Target, a NUDIX domain-containing protein from Nonomuraea (possibly a single domain of it): MPGSAGALVFVGGQALLLWRDPSGWEIPLGEIGPGEDAQVAAARHVEEQTGWRPGPLQPLIRVRSAGDDHAIFVANRASPGAEERRTMWVPVLRVQELIDEQAITSATTTAALLYQLADLLQVRAVH

Starting nanobody: EVQLVESGGGLVQPGGSLRLSCAASGGTSFRGTIGWFRQAPGKEREFVAAIIVKLQATAYADSVKGRFTISADNSKNTAYLQMNSLKPEDTAVYYCAKLHANQDDDWGQGTLVTVSS

Folding the sequences together gives this model.
Amino acid sequence: MPGSAGALVFVGGQALLLWRDPSGWEIPLGEIGPGEDAQVAAARHVEEQTGWRPGPLQPLIRVRSAGDDHAIFVANRASPGAEERRTMWVPVLRVQELIDEQAITSATTTAALLYQLADLLQVRAVH
Amino acid sequence: EVQLVESGGGLVQPGGSLRLSCAASGGTSFRGTIGWFRQAPGKEREFVAAIIVKLQATAYADSVKGRFTISADNSKNTAYLQMNSLKPEDTAVYYCAKLHANQDDDWGQGTLVTVSS
Repeated sequence: MPGSAGALVFVGGQALLLWRDPSGWEIPLGEIGPGEDAQVAAARHVEEQTGWRPGPLQPLIRVRSAGDDHAIFVANRASPGAEERRTMWVPVLRVQELIDEQAITSATTTAALLYQLADLLQVRAVH
Repeated sequence: EVQLVESGGGLVQPGGSLRLSCAASGGTSFRGTIGWFRQAPGKEREFVAAIIVKLQATAYADSVKGRFTISADNSKNTAYLQMNSLKPEDTAVYYCAKLHANQDDDWGQGTLVTVSS
């Protein structure tokens, strides 16, 4: 059972990241509240942490590591809210450069972005 | 570690423009995430803009979006903040920083911008 939920907001080939001190650029992610559905928690964290309102969410990947269990969703639509935060849209096709530059160090964010990249590349191979 | 030196601050009238520079000394490559922050008297330091140099991807605080532009020239080891349509509330000491994941950030000493008639 996951303790945290987050979302990769992926629009037009770009992912929405926020700066989280000290870890670097990350997807929105946070705890699932008592009795809260993971998908609802993920959408809430996107809006609270970035100011963007995500469209419908779908499961993307489950990331488990020592003591952590993160349910990650993807949203393919989003609209800006009234108050944006320290956020940046980055092209998923260039995510390896972000990792090489140590702009992204979170295992969960790295896994989500690479998983989305793999899925994107399979689609672009025209199957 | 990088030493950062800001320049370009000064006194300007409302509606005016300034271009701030942030030069990295010591000869290291100007890479990663470079940010601009500002601190008005009696206030907490606040985020203004950031750029991931290699990607040229940018982020801005809502209060400056559309008026300020961050850029970086890796060949000159320099980042810039073009500030247009300046307002009295933009008055602050402006700092550039090299932001690091999982270690202390590098900060410049700051440059004062005063927007006043």

Residues are numbered sequentially along each chain, without an antibody numbering scheme. The site combines the target's strand residues Trp19, Trp25 and Met88 with helical Glu97, Leu98 and Glu101 and with loop residues such as Pro22, Arg94 and Thr105. All three CDRs and part of the framework meet this surface. None of these nanobodies has been made or assayed, and every structure and binding effect is a prediction.

## Round 1: R31Q, I52F, L55P

Binder Arg31 forms a salt bridge with target Glu101. In CDR2, Ile52 rests against target Trp25, Met88 and Leu98, and Leu55 against Arg94, Glu97 and Leu98. With the three mutations, predicted affinity is lower and the nanobody cannot be placed reliably. Lost charge, aromatic bulk or proline's backbone constraint could each contribute.

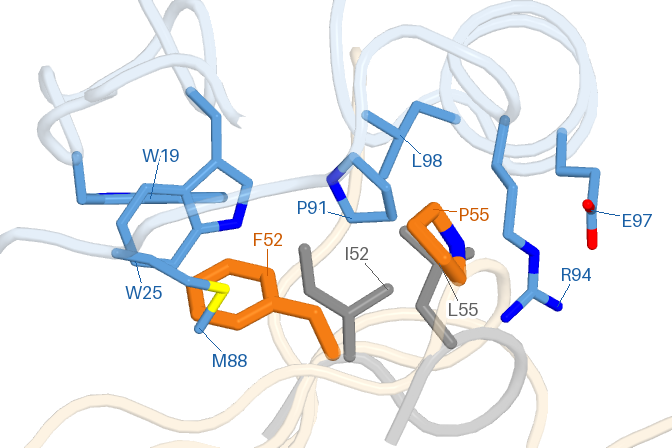
I52F and L55P overlaid on the earlier pose near target Trp25, Met88 and Leu98, with old side chains gray, new ones orange and target residues blue. Throughout, dashed lines are the polar contacts of just the one model drawn; the text goes by what most predictions agree on, which may be fewer bonds.

## Round 2: A50F, T58G, L99E

Binder Ala50 and Thr58 only graze target Met88, while Leu99 in CDR3 lies against target Trp19. The variant is less likely to bind, by the model, and its position is uncertain. A carboxylate may suit the tryptophan poorly, though crowding by Phe50 or flexibility at Gly58 is also plausible.

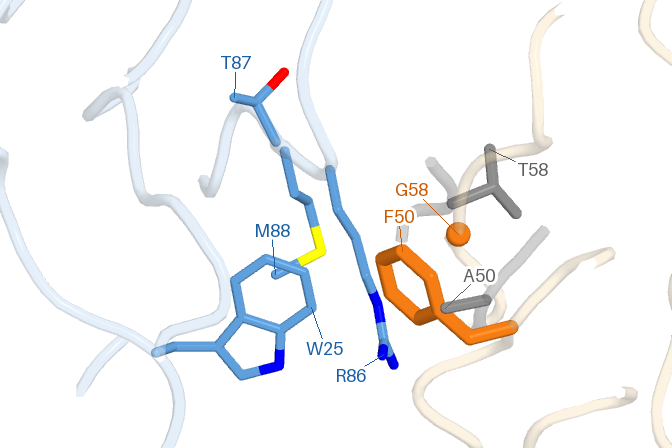
A50F and T58G beside target Trp25, Arg86 and Met88.

## Round 3: K54R

Binder Lys54, in CDR2, contacts target Glu97 and Glu101 and makes a backbone hydrogen bond to Arg94. Arginine leaves predicted affinity essentially unchanged, and the starting design is kept. Arg54 forms salt bridges with both glutamates, but binder Arg31 loses its own, so the changes may cancel.

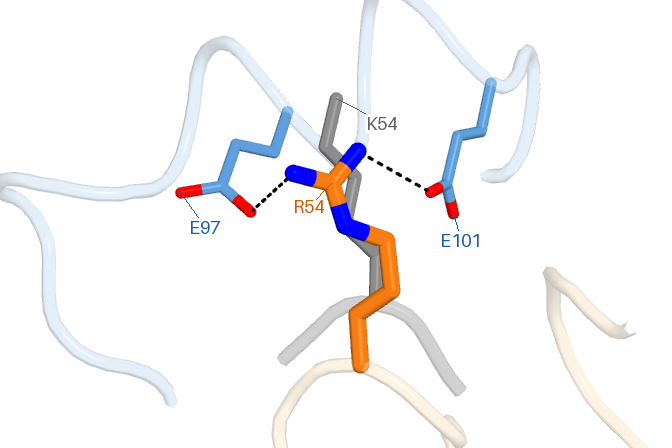
K54R with target Glu97 and Glu101.

## Round 4: L55V

Here binder Leu55, which meets target Arg94, Glu97 and Leu98, is shortened to valine. The modelled interface improves greatly, making this the best design so far. Val55 keeps Arg94 and Leu98 and exchanges Glu97 for Pro91. Binder Thr33 gains contact with target Trp19, and Ile52 with target Ala103. Arg31 loses its salt bridge, but binder Asp105 also escapes a like-charge approach to target Asp21. The compact side chain probably lets the nanobody settle more snugly.

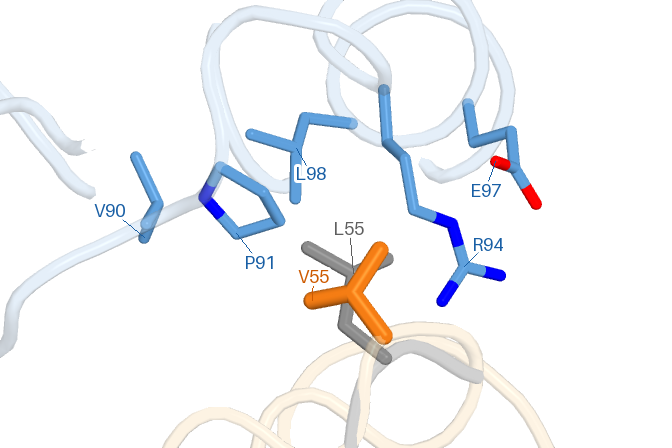
L55V among target Pro91, Arg94, Glu97 and Leu98.

## Round 5: I52T, V55L, N102H

Binder Ile52 and Val55 flank target Leu98. In CDR3, Asn102 hydrogen-bonds to target Thr105 and, backbone to backbone, to Pro22. Predicted affinity is far lower after these mutations, with no dependable pose. Undoing L55V likely costs something, and the other changes may add to the loss.

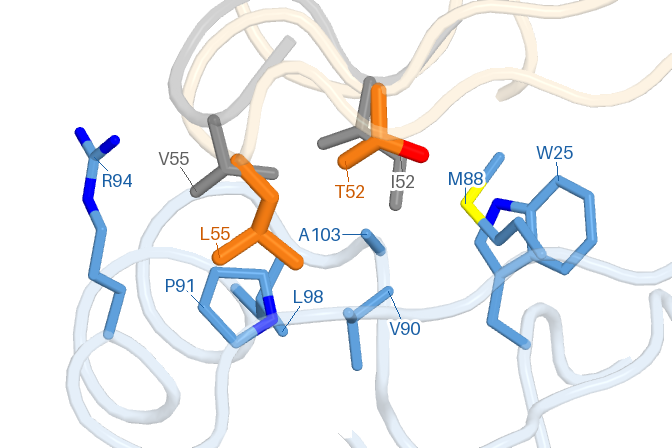
I52T and V55L overlaid on the earlier pose, near target Trp25, Pro91 and Leu98.

## Round 6: I52G

Glycine removes the side chain with which binder Ile52 contacts target Trp25, Met88, Leu98 and Ala103. By the model, binding becomes much less likely, and no clear arrangement emerges. This single mutation suggests that the hydrophobic patch needs filling, although glycine may also loosen CDR2.

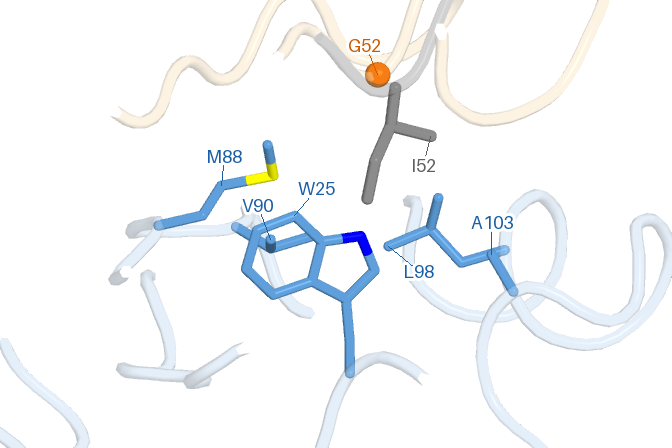
I52G facing target Trp25, Met88, Leu98 and Ala103.

## Round 7: I52Y, T58V, L99Y

Tyrosines replace binder Ile52, on that patch, and Leu99, against target Trp19. Valine replaces Thr58, which brushes target Thr87 and Met88. The modelled interface deteriorates severely, leaving the pose unresolved. The rings may be too large, but their effects cannot be separated.

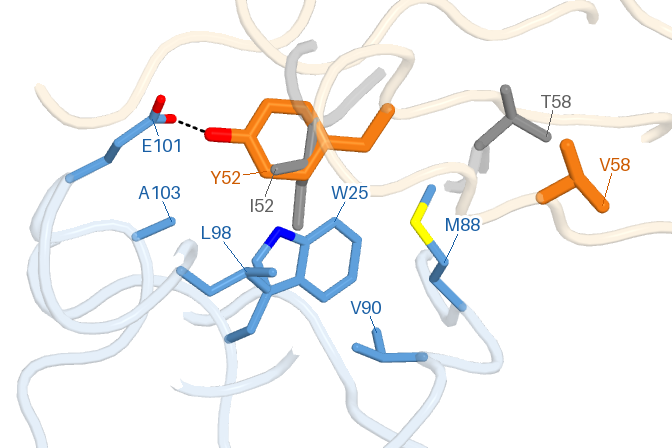
I52Y and T58V near target Trp25, Met88 and Leu98.

## Round 8: R31W

In the best design so far, binder Arg31 in CDR1 has only marginal contact with target Glu101. Tryptophan gives a much lower predicted affinity. Its contact is equally marginal, so the contacts do not explain the loss.

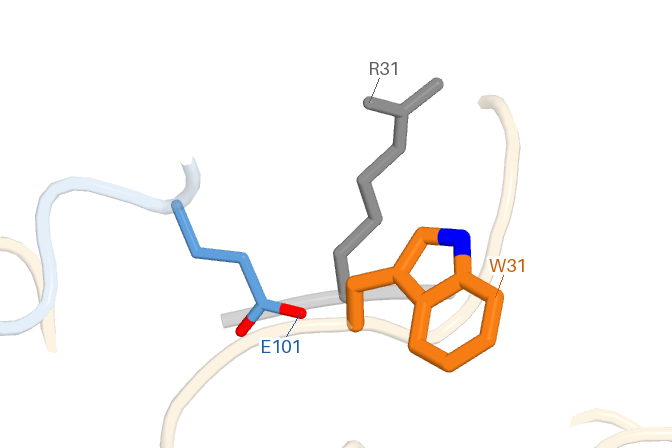
R31W beside target Glu101.

## Round 9: I52L, V55L, T58A

Binder Ile52 and Val55, on either side of target Leu98, both become leucine, and Thr58, at the edge of target Met88, becomes alanine. This combination is far less likely to bind, by the model, and cannot be positioned with confidence. Given round 4, the return of Leu55 is a likely contributor.

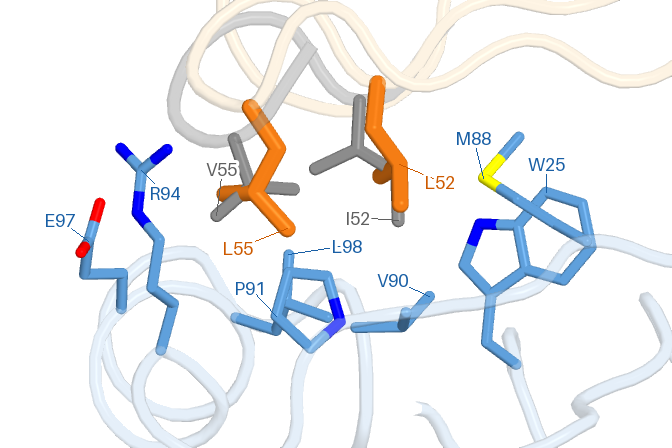
I52L and V55L near target Trp25, Pro91 and Leu98.

## Round 10: R31K, A57W, N102V

Binder Arg31 skims target Glu101, Ala57 in CDR2 sits against Met88, and Asn102 bonds to Pro22 and Thr105. Predicted affinity drops sharply, and the pose is uncertain. Tryptophan may crowd the target strand, and valine has no side-chain hydrogen bond to offer, but neither is tested alone.

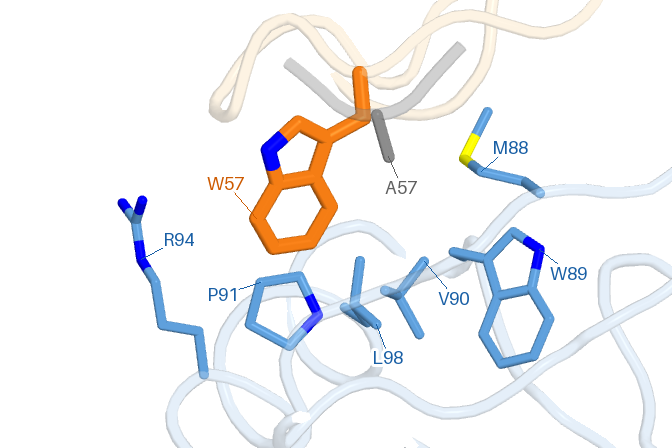
A57W beside target Met88, Trp89 and Val90.

## Round 11: A101Y

Binder Ala101, in CDR3, lies against target Ser23 and Thr105. With tyrosine there, the modelled interface deteriorates greatly. Tyr101 keeps those contacts and binder Ala50 gains one with target Trp25, but neighbouring Asn102 loses its hydrogen bonds to Pro22 and Thr105. The ring probably displaces the loop.

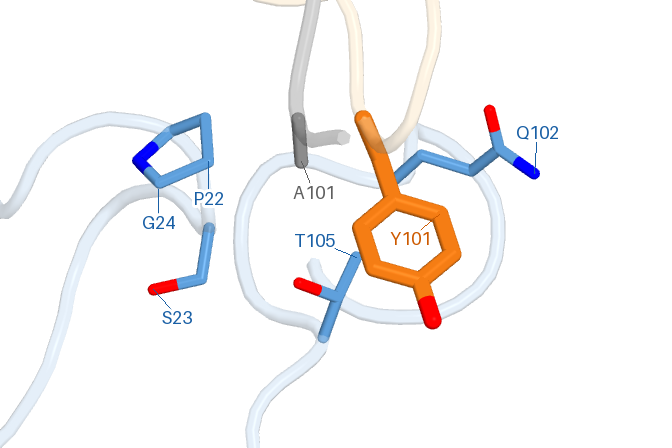
A101Y with target Pro22, Ser23 and Thr105.

## Round 12: R31K, V55S, L99I

Binder Arg31 lies at the fringe of target Glu101, Val55 contacts Pro91, Arg94 and Leu98, and Leu99 meets Trp19. The model makes binding much less likely and finds no convincing placement. Serine's loss of nonpolar surface is one possible cause among the three changes.

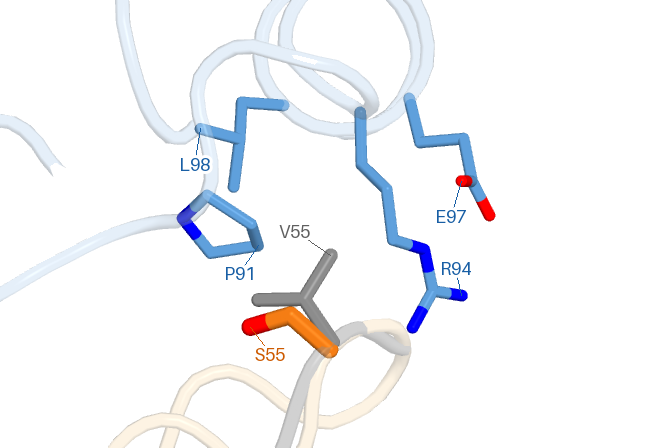
V55S overlaid on the earlier pose, near target Pro91, Arg94 and Leu98.

## Round 13: V55E

Glutamate replaces binder Val55 against target Pro91, Arg94 and Leu98. Predicted affinity is far lower, with no reliable pose. Although Arg94 could offer a salt bridge, the spot probably favors compact nonpolar packing, and target Glu97 may repel the new charge.

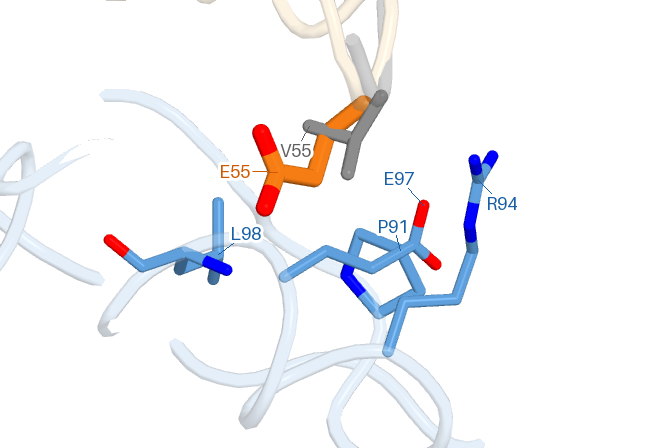
V55E overlaid on the earlier pose, near target Arg94, Glu97 and Leu98.

## Round 14: A57S

Binder Ala57, resting on target Met88, gains a hydroxyl. The modelled interface improves, and the variant becomes the best design so far. Ser57 keeps Met88, reaches Val90 and hydrogen-bonds to the backbone of Trp89. It appears to satisfy a polar group on the target strand with little added bulk.

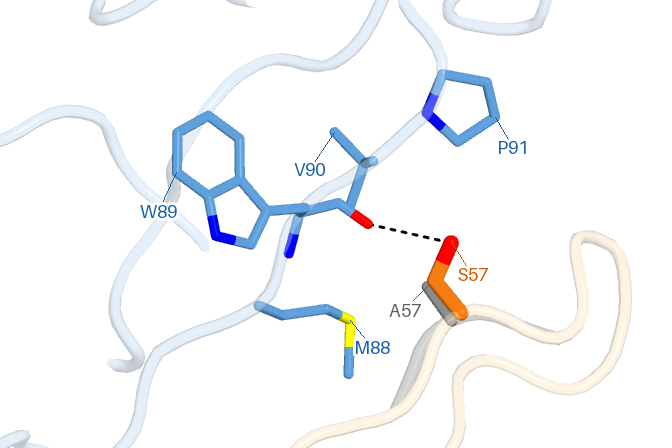
A57S with target Met88, Trp89 and Val90.

## Round 15: I52L, L99Y, A101G

Binder Ile52 contacts target Trp25, Met88 and Leu98, Leu99 contacts Trp19, and Ala101 contacts Ser23 and Thr105. Together the mutations leave predicted affinity much lower. Leu52 and Tyr99 keep their partners, but Gly101 only brushes target Pro22 and Gln102, and binder Asn102 loses its hydrogen bonds. A disturbed CDR3 is the likely cause, whether through glycine, tyrosine or both.

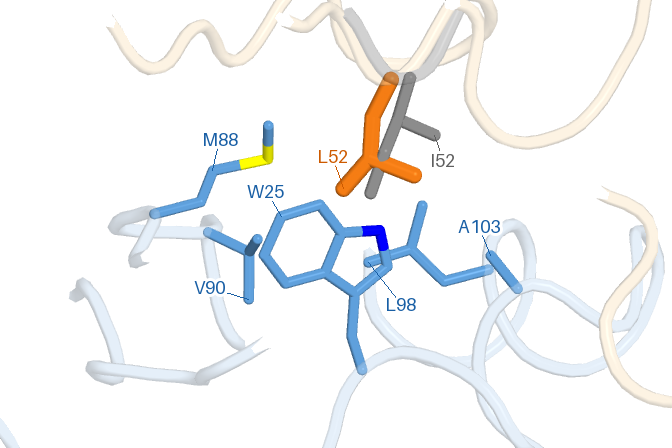
I52L against target Trp25, Met88 and Leu98.

## Round 16: Q103R

Binder Gln103, in CDR3, scarcely reaches target Gln102. The variant is about as likely to bind as before, by the model, and is not carried forward. Arg103 finds no lasting partner, consistent with a peripheral position. A like-charge approach between binder Asp62 and target Glu84 disappears without evident benefit.

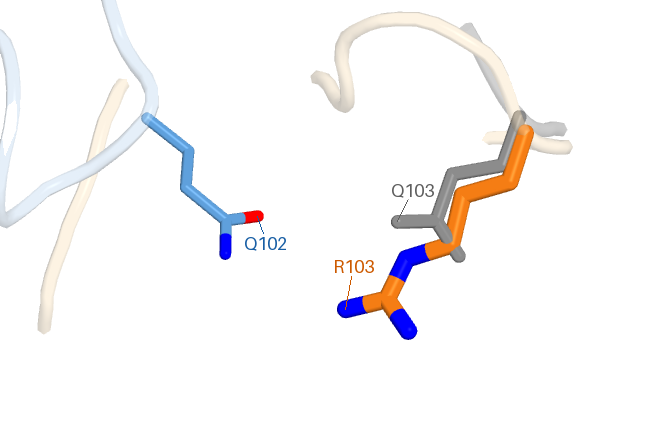
Q103R near target Gln102.

## Round 17: N102M

Methionine replaces binder Asn102, the hydrogen-bond partner of target Pro22 and Thr105. The modelled interface deteriorates. Met102 retains the backbone bond and leans against Pro22, but the bond to Thr105 is gone. The added nonpolar contact apparently cannot compensate.

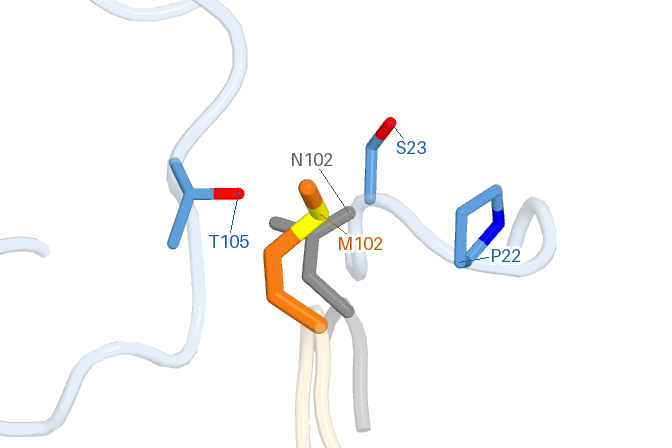
N102M with target Pro22, Ser23 and Thr105.

## Round 18: I51V, I52L, L99M

Binder Ile51 grazes target Met88, Ile52 covers Trp25, Met88 and Leu98, and Leu99 meets Trp19. Predicted affinity is higher, and all three mutations are kept. Leu52 and Met99 retain the same partners, while Val51 makes no persistent contact. In the framework, Asp62 gains contact with target Glu83 and Phe37 loses Arg86. These shifts do not clearly explain the gain or credit any one mutation, but they show that Leu52, present in rounds 9 and 15, can be accommodated.

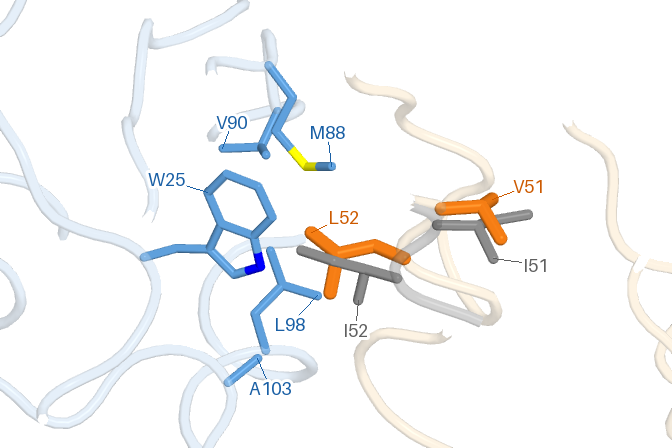
I52L and I51V near target Trp25, Met88 and Leu98.

## What the target favors

The best design overall carries I51V, I52L, L55V, A57S and L99M. Its predicted affinity is far higher than that of the starting nanobody, and its interface is modelled with confidence.

Final nanobody: EVQLVESGGGLVQPGGSLRLSCAASGGTSFRGTIGWFRQAPGKEREFVAAVLVKVQSTAYADSVKGRFTISADNSKNTAYLQMNSLKPEDTAVYYCAKMHANQDDDWGQGTLVTVSS

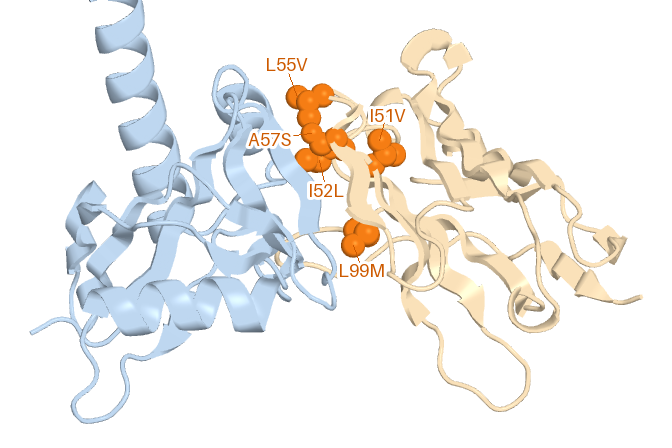
The final complex, with the target pale blue, the binder pale orange and side chains that differ from the start as orange spheres.

The predictions favor a close-fitting CDR2. Binder position 52 suits isoleucine or leucine against target Trp25, Met88 and Leu98. Position 55 prefers valine against Pro91, Arg94 and Leu98, and position 57 a small serine that bonds to the Trp89 backbone. Either lysine or arginine serves at 54, beside the target's helical glutamates.

In CDR3, the predictions favor leucine or methionine at 99 against target Trp19, alanine at 101, and asparagine at 102 to bond with Pro22 and Thr105. Binder Thr33 hydrogen-bonds to target Trp25 in both the starting and final designs, though it was never varied.

The clearest changes to avoid, each predicted to weaken binding on its own, are glycine at 52, glutamate at 55, tryptophan at 31, tyrosine at 101 and methionine at 102. Every variant that introduces an aromatic ring fares worse, although most carry other mutations too. In these models, the site rewards modest aliphatic side chains and well-placed hydrogen bonds over added bulk.